# Fitting a minibinder to a DUF3846 domain

How can a small protein grip a surface where greasy strands and loops lie beside charged side chains? It must bury nonpolar surface without stranding polar groups away from water. Here the target is a DUF3846 domain-containing protein from Eubacteriales, and the binder has 83 residues. Every structure and outcome below is computed, and none comes from an assay.

Target: MSNENKIRILYVQPGKYPEERFVSNELHPLQQLVGGYMQAVYPWSKDKVALVCNDSGKVDGLPLNRYIEDYDVIAGNFFICGFSVEEFCSLTDKQFRYYEKLFRDPELFLPTPIGIMPMKCTPDQYKRLMQERNTANRGER

Starting binder: MDYRAILERYGLPDVPEEYGEQVFDFVRDARNGKNSRFQRLNSNENYFDFSPDFPFSAESLASDDGFEAFALYILRQIRRVLQ

Computed backbone of the complex, before any changes:
Amino acid sequence: MSNENKIRILYVQPGKYPEERFVSNELHPLQQLVGGYMQAVYPWSKDKVALVCNDSGKVDGLPLNRYIEDYDVIAGNFFICGFSVEEFCSLTDKQFRYYEKLFRDPELFLPTPIGIMPMKCTPDQYKRLMQERNTANRGER
Amino acid sequence: MDYRAILERYGLPDVPEEYGEQVFDFVRDARNGKNSRFQRLNSNENYFDFSPDFPFSAESLASDDGFEAFALYILRQIRRVLQ
């Protein structure tokens, strides 16, 4: 297996710290990362990067992942990659460090009467709180 | 702002200080119109369930008493799920 056809991305999953991945820049491997058909969005107009997520993640009820300021919340796995002339490309070192810091902490989303509040947490806190939520949703005790 | 002292004053000493900061920032931003788009996320069914007896409307957020009540309510929910 060669890294020659791979691109460097930042991979972001609900409840986890982001991680570096090197993935084949091909339709099927990229779809596997997001668990379905891809949607590319460009929330940072001053930077040549794409955010690639599941195009039906909210409708399919995928877990909420991260809030993107001035844009929306992303549901399900997503990745950040470079974007140049009609195709995805590797993140530069500077881009990778910036988005790794931006998405460092997992988030939980608390519904309130004034909106959904993103709450930064650790992976251990996320796991525990999601277990407690599942117990409450069963309507037990 | 000294969020440790605020949390202690409200009887929430076991809530981490960083949640105090996050909650107050969220409520302040909502009061100022930054996070007031209530409809954006309310169609998602995989969130925490808040108590149905939440005592305040979004309109009460504008008053100083309402601001504090919103912040305290959220902090108490965070404490409950952290315990």

Each step mutates the parent, meaning the best binder so far. When mutations come together, the outcome belongs to the set.

## Step 1: N46Q/Y47V/R80N

Is this variant worth pursuing for binding? Not on the prediction, which is about unchanged, so the parent stays.

In the binder's helix 3, Y47 rests on target L64, P111 and I116, whereas valine only grazes L64 and I116. Neither Q46 nor N80 holds a steady contact. The ring seems dispensable in this pose, though the contacts do not say why.

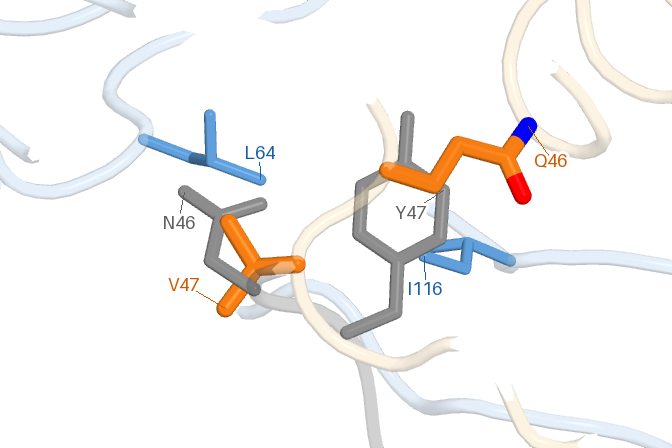
Y47V and N46Q near target L64 and I116, with the parent laid onto the new pose; in close-ups, old side chains are gray, new ones orange and target residues blue. In every panel, a dashed line is a polar contact in that particular model; the description keeps to bonds found in a majority of the models.

## Step 2: Y19F

For binding, is Y19F an upgrade or a downgrade? A predicted upgrade, and it becomes the parent.

In helix 2, the tyrosine lies on target M119 and hydrogen-bonds to Q125 and the K120 backbone. Phenylalanine gives up those bonds but packs against target M119, C121, Q125 and L129. This pocket apparently values a buried ring above a hydroxyl.

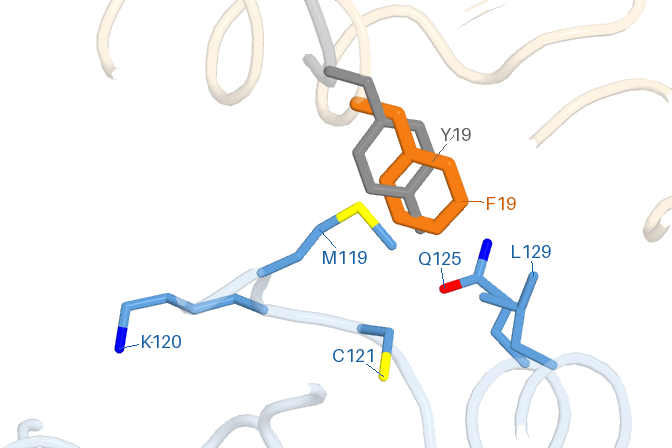
Y19F beside target M119, K120, C121, Q125 and L129.

## Step 3: F19Y/F26L/L41G/F54L

Does this set improve or worsen binding? It worsens predicted binding greatly and is dropped.

No reliable pose emerges. Besides restoring the hydroxyl, the set shrinks binder F26, which covers target T112, I114, I116 and M117, along with L41 on target I116 and F54 on target P113. Lost nonpolar bulk is a plausible cause.

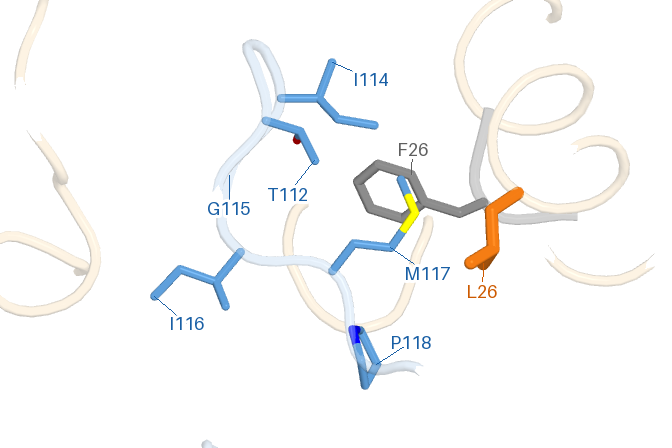
F26L beside target T112 through P118, except P113.

## Step 4: N46L/F54W/I78M/V81I

Is this variant worth pursuing? No, it is predicted to bind worse.

Leucine cannot make binder N46's hydrogen bond to the target L62 backbone. The other mutations reshape side chains that sit on target P113, M119 and L129. With the new pose uncertain, the cause stays open.

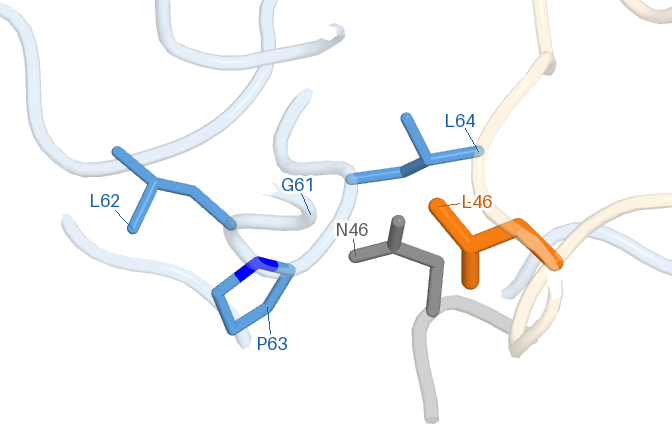
N46L near target G61 through L64, with the variant laid onto the parent's pose.

## Step 5: Q22H/F26R/F48Y

Upgrade or downgrade? A large predicted downgrade.

Binder Q22 bonds to the target K120 backbone, and F48 lies on target L110 and L129. F26R brings a charge to the greasy patch around target I114, which is probably costly, but the model finds no dependable pose to show it.

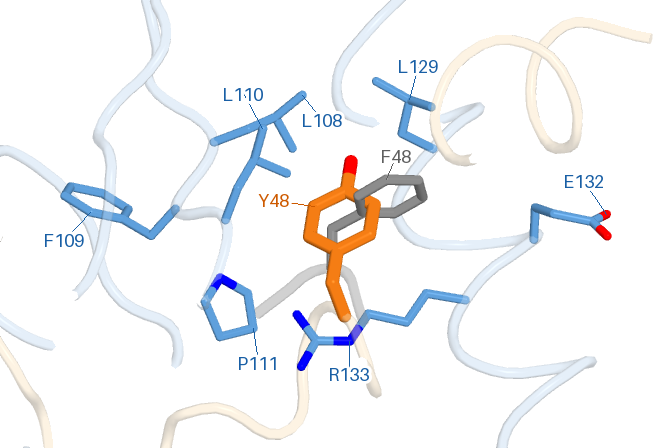
F48Y beside target L108 through P111, L129, E132 and R133.

## Step 6: F19T/Q22T/A30M

Do these mutations help or hurt binding? They hurt badly in the prediction.

Short, branched threonines replace the ring and the amide that meet target M119 and K120, while methionine enlarges a residue touching target I114. The pose is unresolved, but threonine likely lacks the reach and fits a helix poorly.

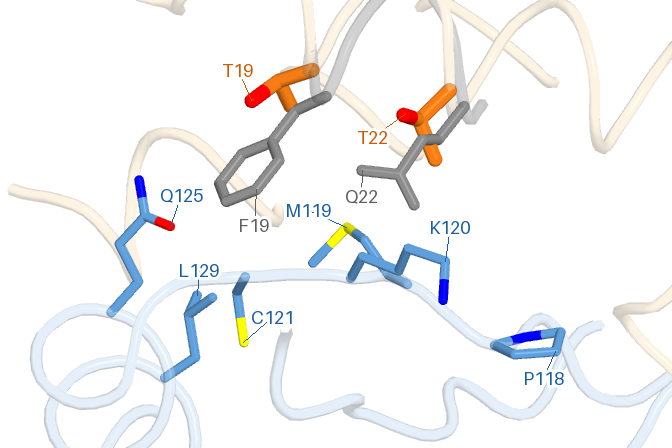
F19T and Q22T near target M119, K120, Q125 and L129, with the variant laid onto the parent's pose.

## Step 7: Q22M/F50Y/L82Y

Does this variant merit pursuit? No, its modelled binding is weaker.

Binder M22 still touches target M119 but cannot bond to K120. Y50 leaves target L110, and Y82 loses the hold on target R128 and L129. The pose shifts, bringing binder N46 and Y47 to target K58 while pulling F19 off C121 and Q125, apparently a poor trade.

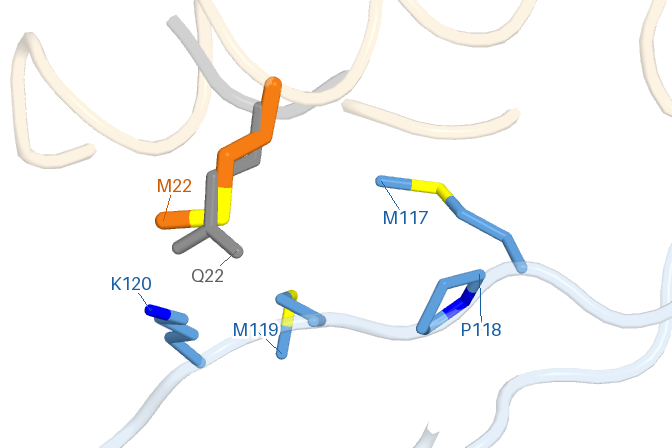
Q22M beside target M117 through K120.

## Step 8: R37F/I74Y/L82M

Is this an upgrade or a downgrade? A computed downgrade.

Rings replace binder R37 and I74, which only brush target Y67 and T112, and methionine replaces the leucine on target L129. Crowding is possible, but no trustworthy pose is available to explain the loss.

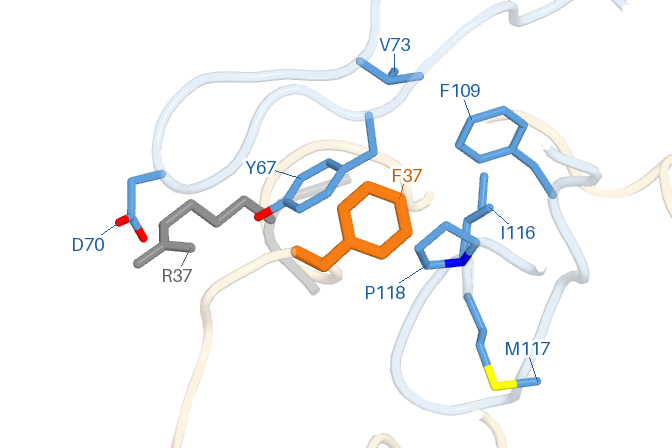
R37F near target Y67, D70, V73, F109 and I116 through P118.

## Step 9: F19R/Q22W/F26W/Y47W

Does binding improve or worsen? It is predicted to worsen sharply.

Arginine puts a charge where binder F19 nestles against target M119 and L129. Tryptophans add bulk by target K120, I114 and F109. The complex cannot be placed with confidence, perhaps because both charge and size are mismatched.

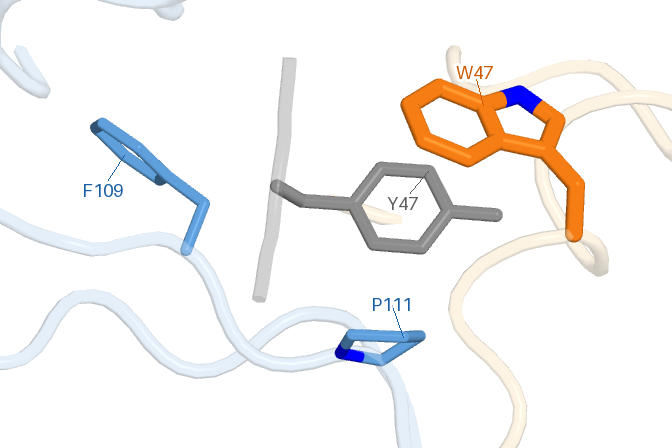
Y47W near target F109 and P111, with the variant laid onto the parent's pose.

## Step 10: V27L/Q39E/N46A/V81L

Is this variant worth pursuing? Yes, it is predicted to bind better and becomes the parent.

In helix 5, V81 meets target L129 and E132, whereas leucine reaches R133. Binder L27 still only skims target I114, and E39 makes no steady contact. A46 loses the bond to target L62, and binder A30 and L61 leave target I114. These contacts do not explain the gain, though leucine and alanine generally favor helices.

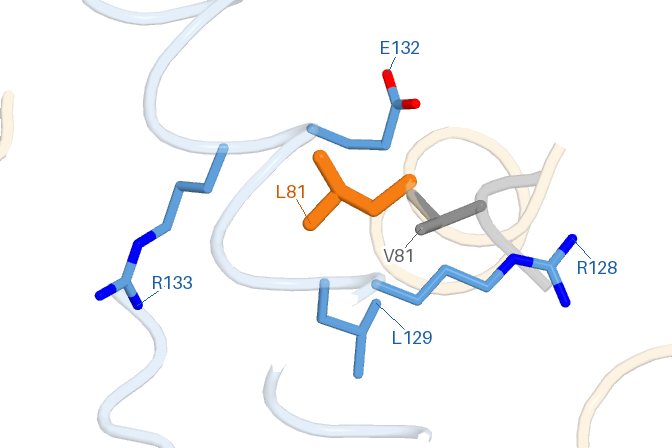
V81L beside target R128, L129, E132 and R133.

## Step 11: L7A/F38Y/P52I

Upgrade or downgrade for binding? A large predicted upgrade, and the new parent.

In a binder loop, P52 has no steady contact, but isoleucine settles on target P111, T112 and P113. Binder L27 and L61 also close onto target I114. Y38 keeps target P118 but leaves Y67, and A7 makes no steady contact. Fuller coverage of the target's nonpolar loop is the likeliest reason.

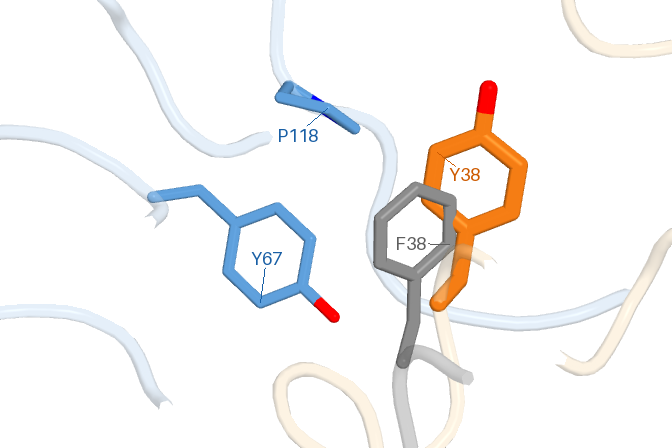
F38Y beside target Y67 and P118.

## Step 12: R37K/Y38L/F50L/F70V

Does this set strengthen or weaken binding? It weakens predicted binding.

Binder K37 preserves a salt bridge to target E69, and L38 moves from target P118 to I114 and G115. However, L50 loses target P111, V70 loses P113 and I114, and binder I52 slips off T112 and P113. The smaller side chains seem to uncover the loop.

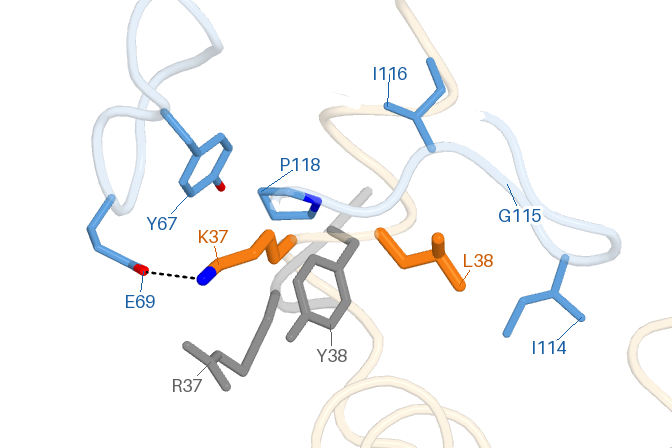
R37K and Y38L near target Y67, E69, I114 through I116 and P118.

## Step 13: E45N/F48A/A58Q

Should this variant be pursued? No, it is expected to bind far worse.

Binder F48 fills the space among target L64, F109, P111 and I116, and alanine touches none of them. N45 loses a faint contact, while Q58 gains packing on target I114. The emptied pocket probably dominates.

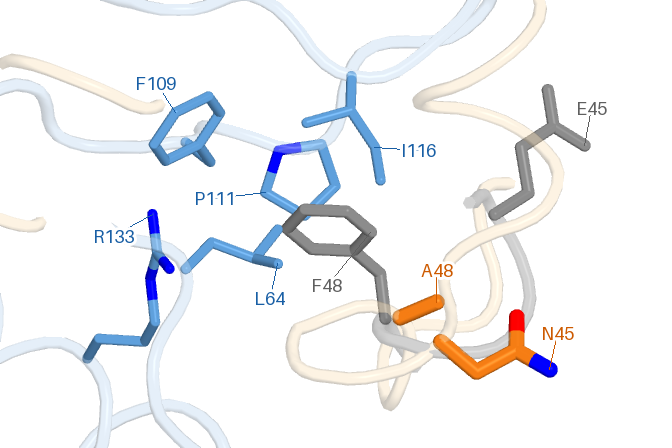
F48A and E45N near target L64, F109, P111, I116 and R133.

## Step 14: F19L/E45Y/L81M

Is this an upgrade or a downgrade? A modelled downgrade.

Binder L19 keeps target M119 and Q125 but misses C121 and L129, suggesting that leucine underfills the pocket. Y45 merely brushes target I116, and M81 trades target R133 for L110 and E132. Binder Y47 also loses its bond to target L62.

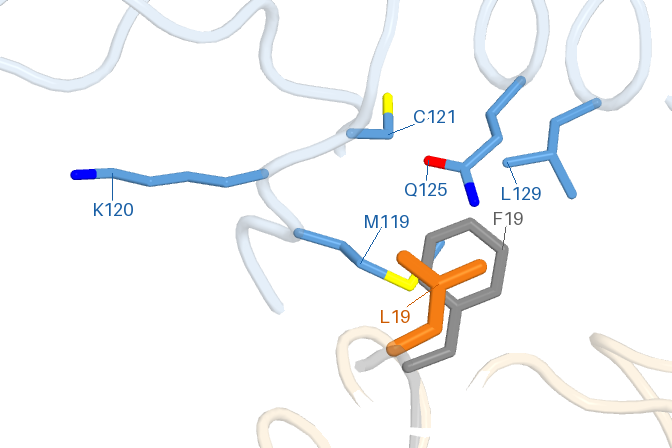
F19L beside target M119, K120, C121, Q125 and L129.

## Step 15: L27E/N44D/L82R/Q83L

Does this improve or worsen binding? It worsens it greatly, by prediction.

Binder N44 bonds to target K58 and D72, and aspartate may repel the latter. L27E puts a charge by target I114, L82R puts like charge by target R128, and Q83L alters a marginal contact. Without a credible pose, these remain suspects.

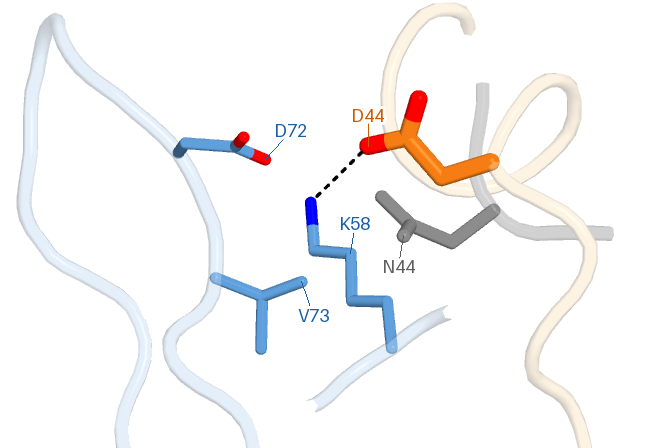
N44D beside target K58, D72 and V73.

## Step 16: F19A/R40G/Y73W

Is this variant worth pursuing? No, predicted binding falls steeply.

Binder A19 vacates the pocket at target M119, G40 loses target Y67 and Y71, and W73 leaves target P113. The pose shifts, bringing binder E18 near the like charge of target D105. Losing separate anchors at once probably unseats the binder.

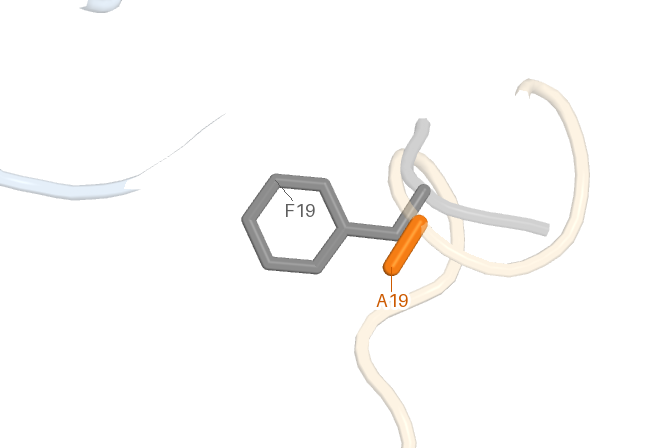
F19A with the parent laid onto the new pose, and no target residue near enough to draw.

## Step 17: Y38F/R40Y/F54E/L82Y

For binding, upgrade or downgrade? A large computed downgrade.

Binder F38 moves from target P118 to I116, and Y82 keeps its contacts while adding target Q125. But Y40 loses arginine's hold on target Y67 and Y71, E54 leaves target P113, and binder R37's salt bridge breaks. These losses likely outweigh the added packing.

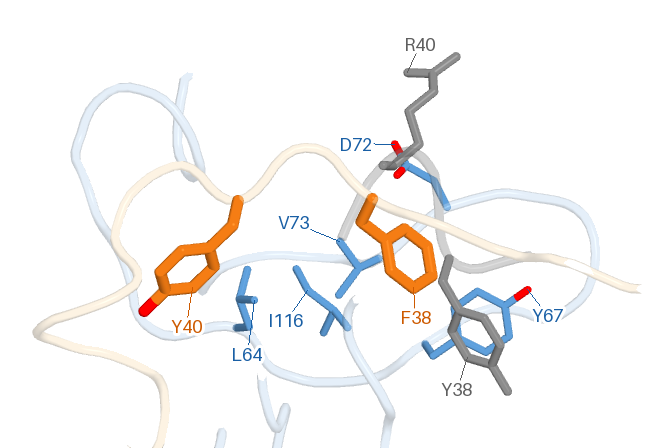
R40Y and Y38F near target L64, Y67, D72, V73 and I116, with the parent laid onto the new pose.

## What this target wants

The best design comes from step 11 and carries L7A/Y19F/V27L/F38Y/Q39E/N46A/P52I/V81L. It is predicted to bind far better than the start, with a confidently modelled interface.

Final binder: MDYRAIAERYGLPDVPEEFGEQVFDFLRDARNGKNSRYERLNSNEAYFDFSIDFPFSAESLASDDGFEAFALYILRQIRRLLQ

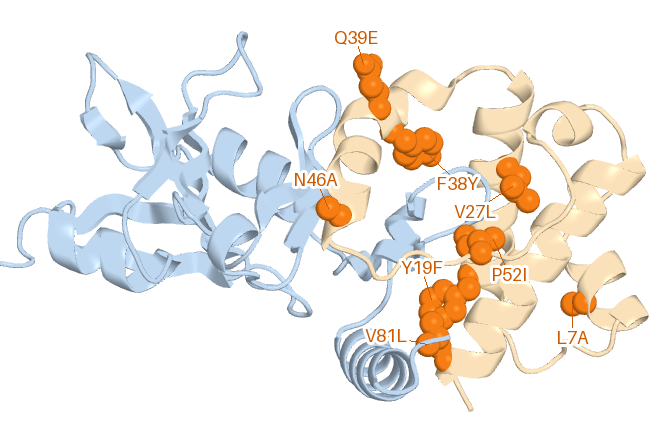
The final complex, with the target pale blue, the binder pale orange and side chains that differ from the start as orange spheres.

The predictions favor broad nonpolar coverage of target F109 through M119. Binder F26, F48, F50, F54 and F70 supply rings, with L41 and I52 packing alongside. Binder position 19 favors phenylalanine over tyrosine, the only preference tested by a lone mutation, and leucines at 81 and 82 cover target L129.

At the rim, the predictions favor keeping polar partners: binder Q22 for the target K120 backbone, R37 for E69, R40 for the Y71 backbone, and N44 for K58 and D72. They disfavor sets that shrink the central rings, put charges against greasy patches or add several bulky side chains at once.